The starting design is a nanobody set against a DUF4325 domain-containing protein from Methylacidimicrobium.

Target sequence: MTHEFFMKELFGCFLADGDQANAFRFNEVEAKTSLGSLIVFDFEGVTNMTESFSNALFGNLAEDHPFDLIDRVRFKNCSPLIRGFLVSAVSHGIERGKRLARSE

Starting binder: EVQLVESGGGLVQPGGSLRLSCAASGGTISSYIIGWFRQAPGKEREFVAAIIPSRGSTAYADSVKGRFTISADNSKNTAYLQMNSLKPEDTAVYYCAKPLITIFSDWGQGTLVTVSS

Co-folded model of the target and the binder:
């Protein structure tokens, strides 16, 4: 099943609140990917984002669930600015996951 | 920026084996998650396998578990997909990708695998 999240409708044109992003990641995004859903984040109308928001949602998703990220997460309608935040957050999240190799 | 190039596709009989390669340039594969995806004619692209080379962690689609093996050779800067016990339904164009390719749908040309009598 595919779930589309229209980010402007959920959070407005400026994605700034990292606590909201973290709660949304846990309650909505990870809940759906754990059930095998494809997630599409639509950024139409989103004009800016903070590092706090991008790291809380997309950085942490990349750090904690890298296989779900590559398999089930897609972005669309990103401005160049938004793409820059997403690239940075995802890249840093993957690197943090590699550095913090889980102790068994 | 790291570029990924697929190779190793071809025609193979059912039950046969084939090894696909995903060669990286402009950086090291140990910096990324590397995945294989495939798209059969008229179907949507689907996940096949992924590896985190720095940890050796892997994941597989249920349809290929036990038949396909993903691996990485950091000295050759290349990821591999070993495909054994091939079936006609494995016929597809195979793509390797890193997260930024999959996330933004920036797919390359792929390599064709045909499993046919």
């Amino acid at each position: 099943m595919t779930h589309e999240f229209f980010m402007k409708e959920l959070f407005g044109c400026f994605l700034a609140d990292g606590d909201q992003a973290n709660a949304f990641r846990f309650n909505e995004v990870e809940a759906k990917t754990s059930l095998g859903s494809l997630i599409v984040f639509d950024f139409e109308g989103v004009t800016n984002m903070t590092e706090s928001f991008s790291n809380a949602l997309f950085g942490n998703l990349a750090e904690d669930h890298p296989f779900d990220l590559i398999d089930r997460v897609r972005f669309k309608n990103c401005s160049p600015l938004i793409r820059g935040f997403l690239v940075s957050a995802v890249s840093h999240g993957i690197e943090r996951g590699k550095r913090l190799a889980r102790s068994e | 920026e790291v570029q990924l190039v697929e190779s190793g596709g071809g025609l193979v009989q059912p039950g046969g084996s084939l090894r696909l390669s995903c060669a990286a340039s402009g950086g090291t594969i140990s910096s990324y998650i590397i995945g294989w995806f495939r798209q059969a004619p008229g179907k949507e692209r689907e996940f096949v396998a992924a590896i985190i080379p720095s940890r050796g962690s892997t994941a597989y689609a249920d349809s290929v578990k036990g038949r396909f093996t993903i691996s990485a050779d950091n000295s050759k800067n290349t990821a591999y997909l070993q495909m054994n016990s091939l079936k006609p339904e494995d016929t597809a164009v195979y793509y390797c990708a890193k997260p930024l390719i999959t996330i933004f749908s920036d797919w390359g040309q792929g390599t064709l695998v045909t499993v046919s009598s």

With residues numbered sequentially along each chain, the binder's CDR2 lies over target P66 and F67, and its framework meets target I70 and D71. CDR3 covers a hydrophobic patch including target F75, L86, V87 and V90, pairs backbones with target F75, and forms a salt bridge from D106 to target R83.

Every structure and effect here comes from computational prediction, with nothing measured in an assay. Each design mutates the parent, meaning the best design so far.

## Design 1: P99F

Binder P99, in CDR3, packs against target I70 and I94. In what direction, if any, does P99F move predicted binding?

Downward. The model finds no convincing placement for the binder. Proline's compact ring may shape the loop and fit where phenylalanine cannot.

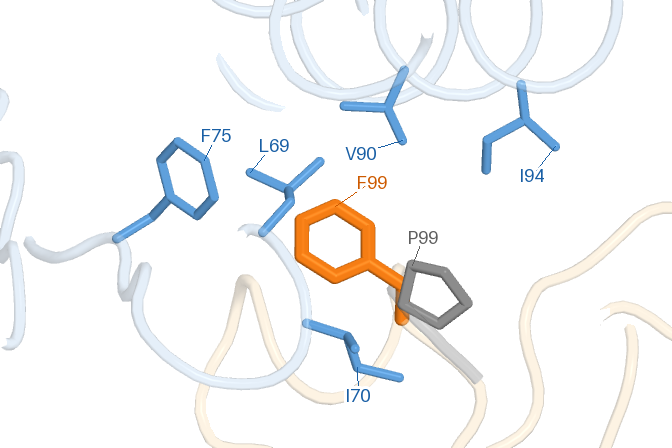
P99F near target L69, I70, F75, V90 and I94, with the old side chain gray, the new one orange and the target's residues blue. Each close-up shows one of several predicted models, with close polar atoms joined by dashes; the text follows the consensus of the predictions, so the two can differ.

## Design 2: I52T

In CDR2, binder I52 rests on target P66 and F67. What would you expect I52T to do to binding?

It is predicted to strengthen it, so this becomes the parent. T52 keeps only the F67 contact. Binder I33 trades target I94 for F67, binder F37 reaches target D71, and the backbone of binder S31 hydrogen-bonds to target K98. A smaller, more polar residue may let the binder settle better.

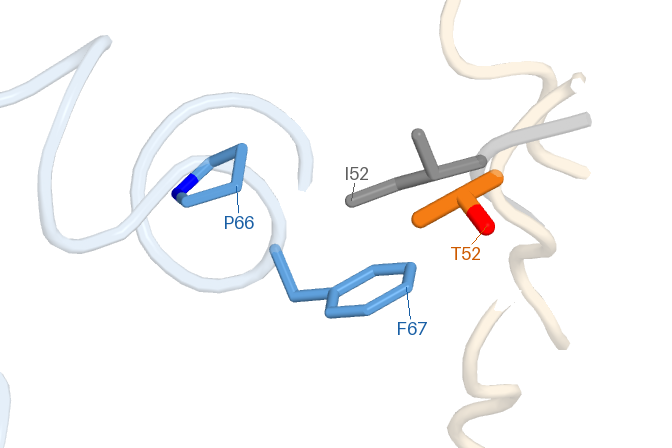
I52T beside target P66 and F67.

## Design 3: P99F with T52

Binder P99 still sits against target I70 and I94. True or false: in this parent, P99F favors binding.

False; predicted binding falls sharply, again without a reliable pose. Two backgrounds now suggest that this position needs proline's shape or small size.

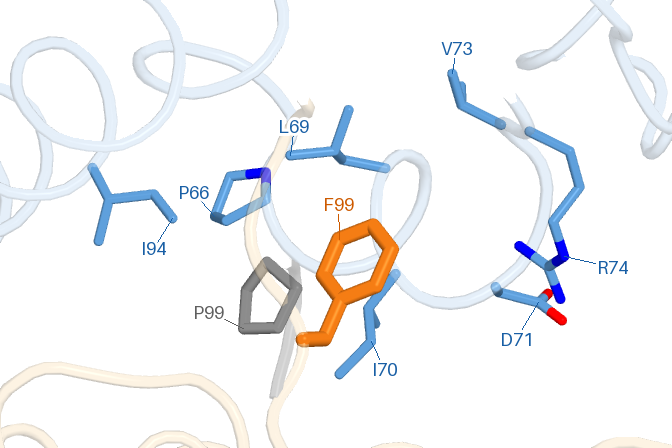
P99F laid onto the parent's pose, near target I70 and I94.

## Design 4: K98I

Binder K98, at the base of CDR3, only grazes target I70. After K98I, does predicted binding go down?

No, it goes up, and this mutation joins I52T in the parent. I98 holds no stable target contact, but the pose shifts. Three framework salt bridges appear: binder E1 to target R83, E44 to target R72, and R45 to target D71. Binder S31 loses its hydrogen bond, and I33 leaves target P66 and F67. The benefit looks indirect, perhaps because replacing a charged side chain with a hydrophobic one reseats CDR3.

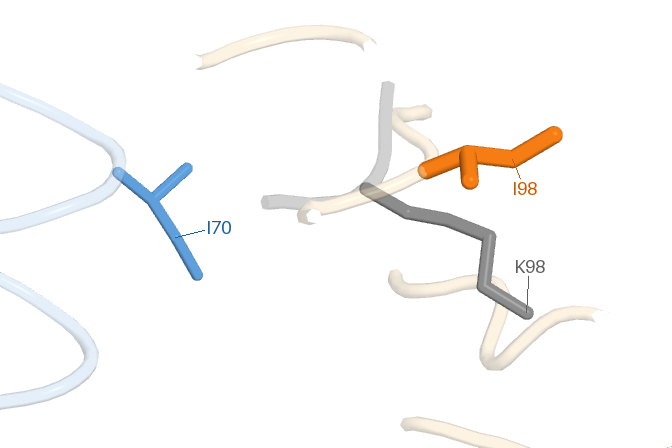
K98I beside target I70.

## Design 5: D106Y

In the shifted pose, binder D106 of CDR3 forms a salt bridge with target R74. Which way, if any, does D106Y move predicted binding?

Steeply downward. Y106 finds no lasting partner, although binder A59 picks up target A101. The lost charge pair is the likely cost.

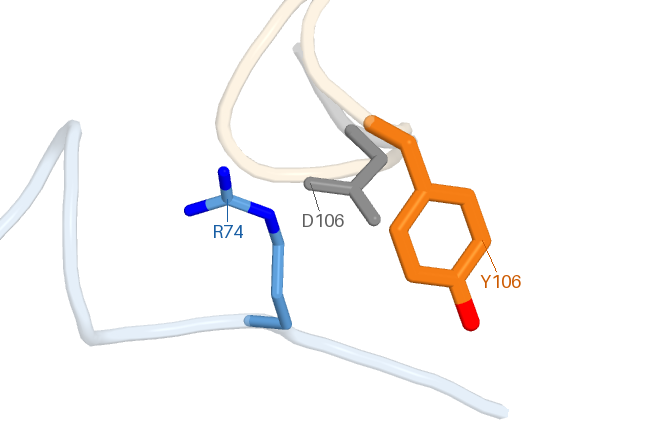
D106Y beside target R74.

## Design 6: T52V

Binder T52 now just brushes target A101. What should we expect from T52V?

Much weaker predicted binding, with no dependable pose. Valine is about threonine's size but lacks its hydroxyl. Since isoleucine also does worse than threonine in the earlier background, polarity seems to matter, though no target contact explains why.

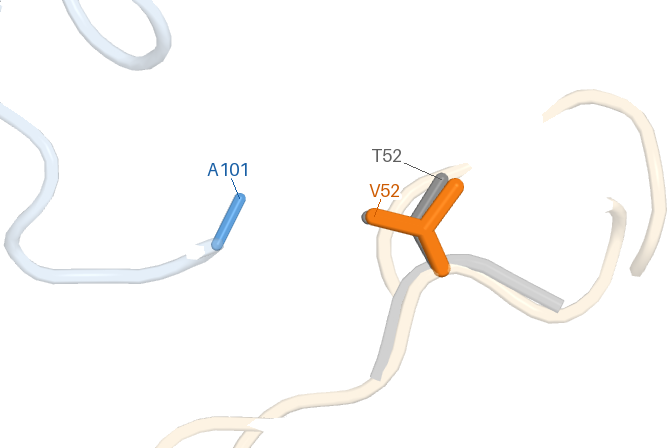
T52V laid onto the parent's pose, beside target A101.

## Design 7: T102L

Binder T102, in CDR3, hydrogen-bonds through its backbone to target R74. True or false: T102L improves on the parent.

False; modelled binding is far weaker, and the binder's placement becomes uncertain. Leucine has the same backbone atoms to offer, so its larger side chain may disturb their alignment.

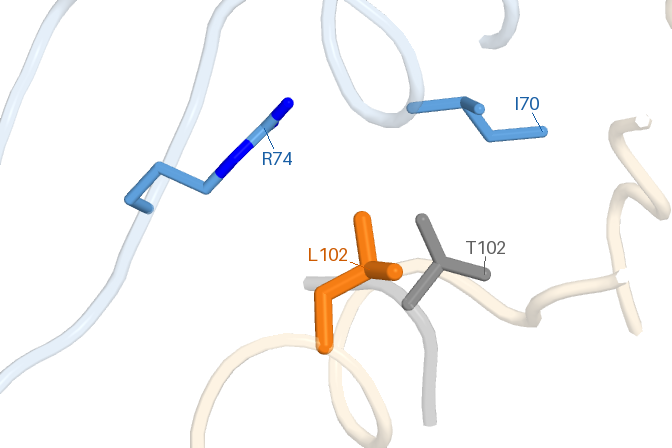
T102L near target I70 and R74.

## Design 8: T58Q

Binder T58, in CDR2, lightly touches target R102. Does T58Q lower predicted binding?

No, it stays about level, and the parent is kept. Q58 skims target R102 and E104. Such marginal contacts probably contribute little with either polar residue.

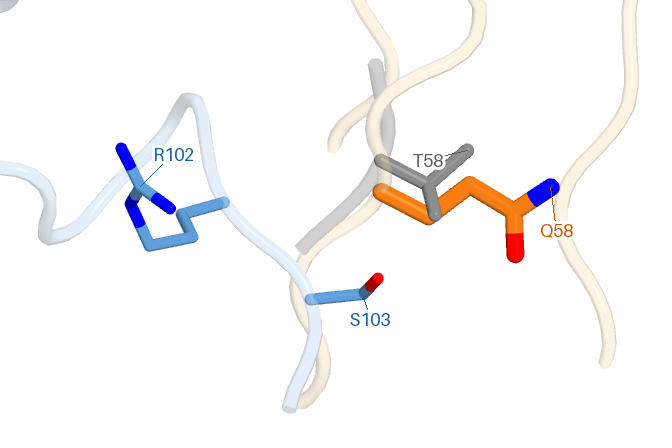
T58Q near target R102 and S103.

## Design 9: T102N

Return to binder T102 and its backbone bond to target R74. Where does T102N take predicted binding?

Far downward, with no trustworthy pose. Asparagine is polar too, so polarity alone seems insufficient. Like leucine, it lacks threonine's branch at the beta carbon, which favors an extended backbone.

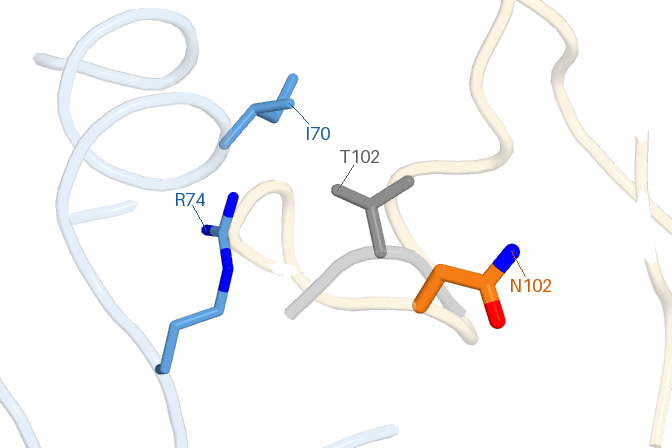
T102N laid onto the parent's pose, near target I70 and R74.

## Design 10: A59W

Binder A59, in CDR2, packs against target L100. What do you expect A59W to do?

It greatly weakens predicted binding, and the model cannot place the binder with confidence. Where a methyl group already reaches the target, tryptophan's double ring probably has no room.

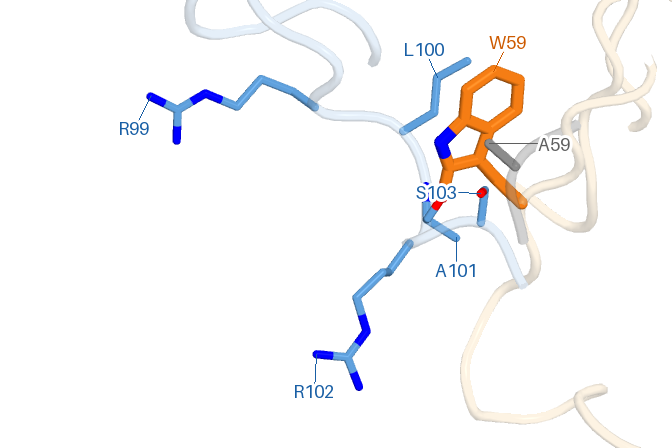
A59W beside target R99, L100, A101, R102 and S103.

## Design 11: T102M

Consider again binder T102, whose main chain bonds to target R74. True or false: the flexible side chain of T102M helps binding.

False; predicted binding drops heavily, and no clear pose emerges. Leucine, asparagine and methionine are all larger than threonine and lack its beta branch, so either difference could be responsible.

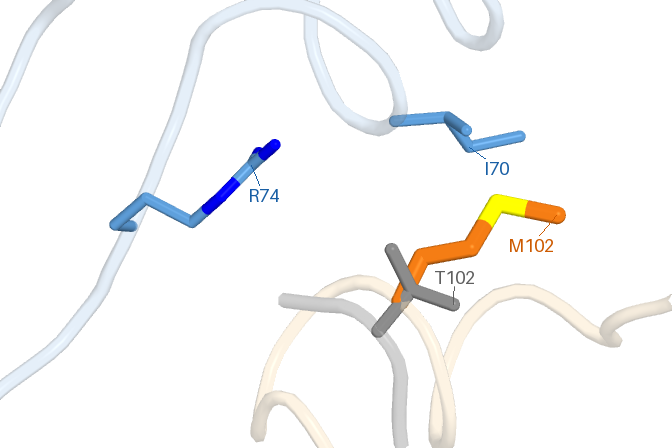
T102M near target I70 and R74.

## Design 12: G56N

Binder G56, in CDR2, has no consistent contact with the target. With G56N, does predicted binding fall?

Yes, a long way. N56 also stays clear of the target, while binder P99 gains target I94 and the backbone of binder S105 bonds to target R74. These contacts do not explain the loss; the loop may depend on glycine's flexibility.

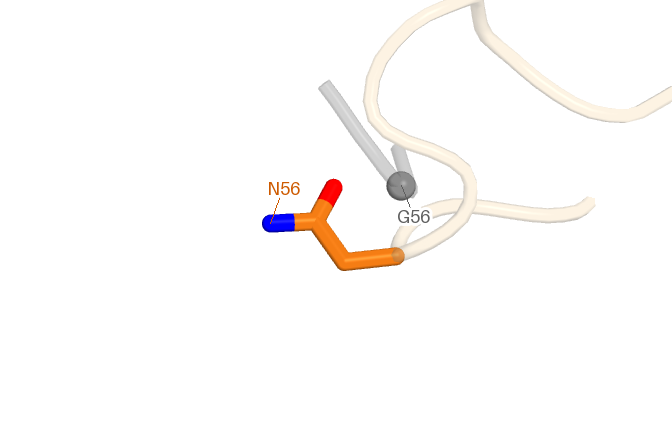
G56N, with no target residue close enough to be drawn.

## Design 13: I103L

Binder I103, in CDR3, nestles against target L69, F75 and V90 and shares a backbone hydrogen bond with F75. In what direction, if any, does I103L move predicted binding?

Sharply downward, leaving the pose unresolved. Leucine is equally large and similarly hydrophobic, but branches farther out. That may spoil both the packing and the backbone pairing.

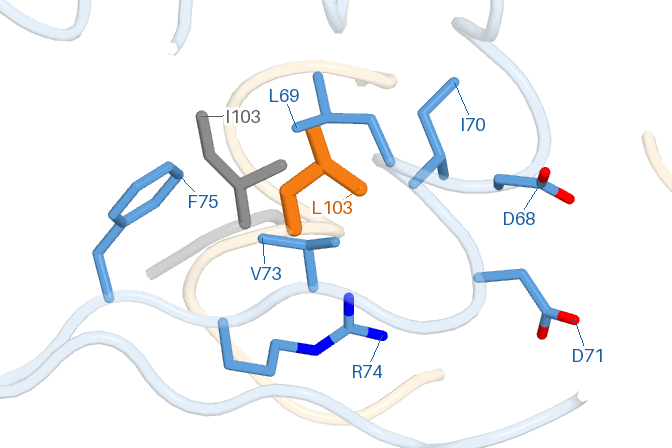
I103L laid onto the parent's pose, near target L69, R74 and F75.

## Design 14: S57Q

In CDR2, binder S57 makes only glancing contact with target S103. What would you expect of S57Q?

Predicted binding is much weaker, with no credible pose. So slight a contact hardly accounts for this, though a longer side chain might crowd the loop.

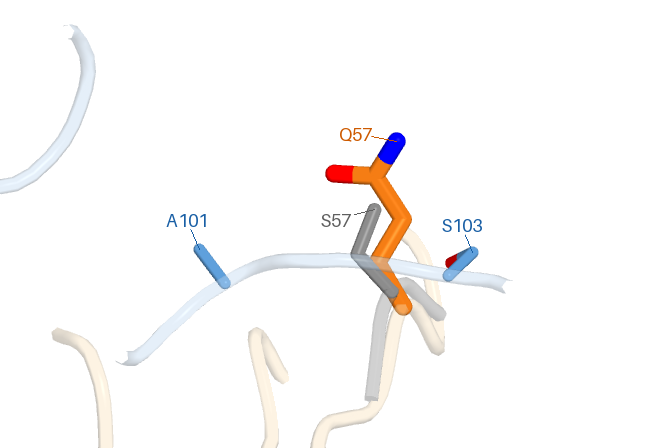
S57Q laid onto the parent's pose, near target A101 and S103.

## Design 15: I33S

Binder I33, in CDR1, lightly brushes target I94, L100 and A101. True or false: I33S favors binding.

False; it is predicted to disfavor it. S33 keeps no regular target contact. Even light hydrophobic contacts may add up, or isoleucine may brace the neighboring loops.

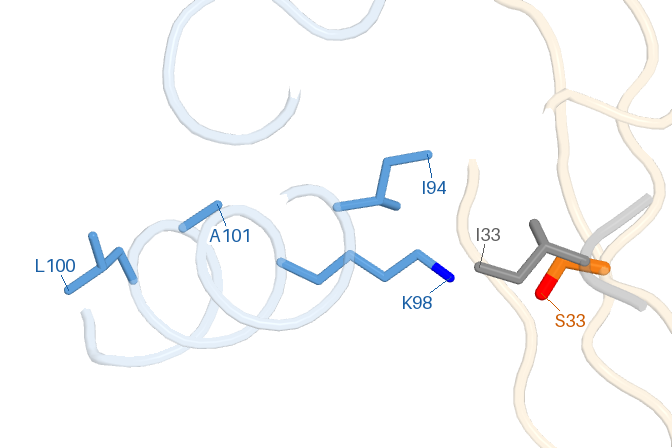
I33S near target I94, K98, L100 and A101.

## Design 16: I103F

Binder I103 packs against target L69, F75 and V90, pairing backbones with F75. After I103F, does predicted binding go down?

Yes, severely, and the model settles on no firm pose. With leucine also faring badly, this site appears to select isoleucine's shape over hydrophobicity alone.

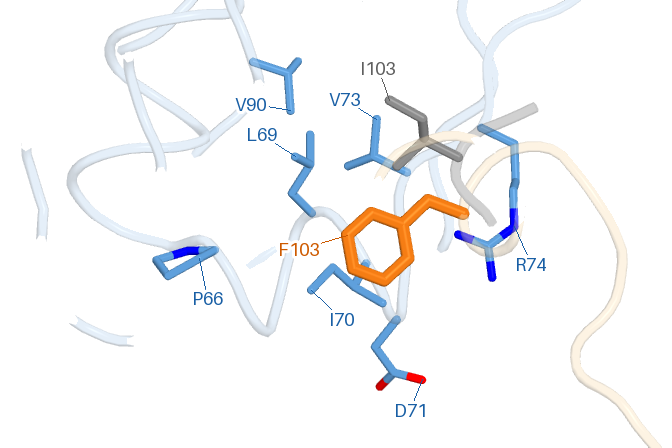
I103F laid onto the parent's pose, near target L69, V73, R74 and V90.

## What the target wants

The best design carries I52T and K98I. Its predicted binding is far better than the starting design's, with moderate confidence in the modelled interface.

Final binder: EVQLVESGGGLVQPGGSLRLSCAASGGTISSYIIGWFRQAPGKEREFVAAITPSRGSTAYADSVKGRFTISADNSKNTAYLQMNSLKPEDTAVYYCAIPLITIFSDWGQGTLVTVSS

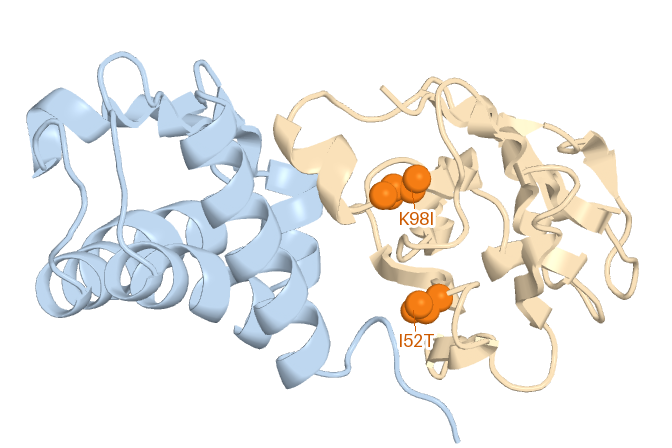
The whole final complex, with the target pale blue, the binder pale orange and the side chains that differ from the start as orange spheres.

The predictions favor a CDR3 that pairs with the target's strand at R74 and F75 and covers the hydrophobic patch beside it. On the binder, that means beta-branched T102 and I103, compact P99 against target I70, and acidic D106 facing target R74. Binder L100 and F104, though never mutated, extend the hydrophobic cover over target R83, L86, V87, V90 and S91.

Other untested contacts surround this core. Binder E1, E44, R45 and R55 meet opposite charges at target R83, R72, D71 and E95, respectively, while aromatic F37, F47 and W107 pack around target F67, I70 and D71.

Elsewhere on the binder, the predictions prefer polar threonine at 52, isoleucine at 33 and 98, and small residues at 56, 57 and 59, while position 58 tolerates glutamine. They disfavor added bulk at those small sites or at 99 and 102, reshaping 103, and giving up the charge at 106.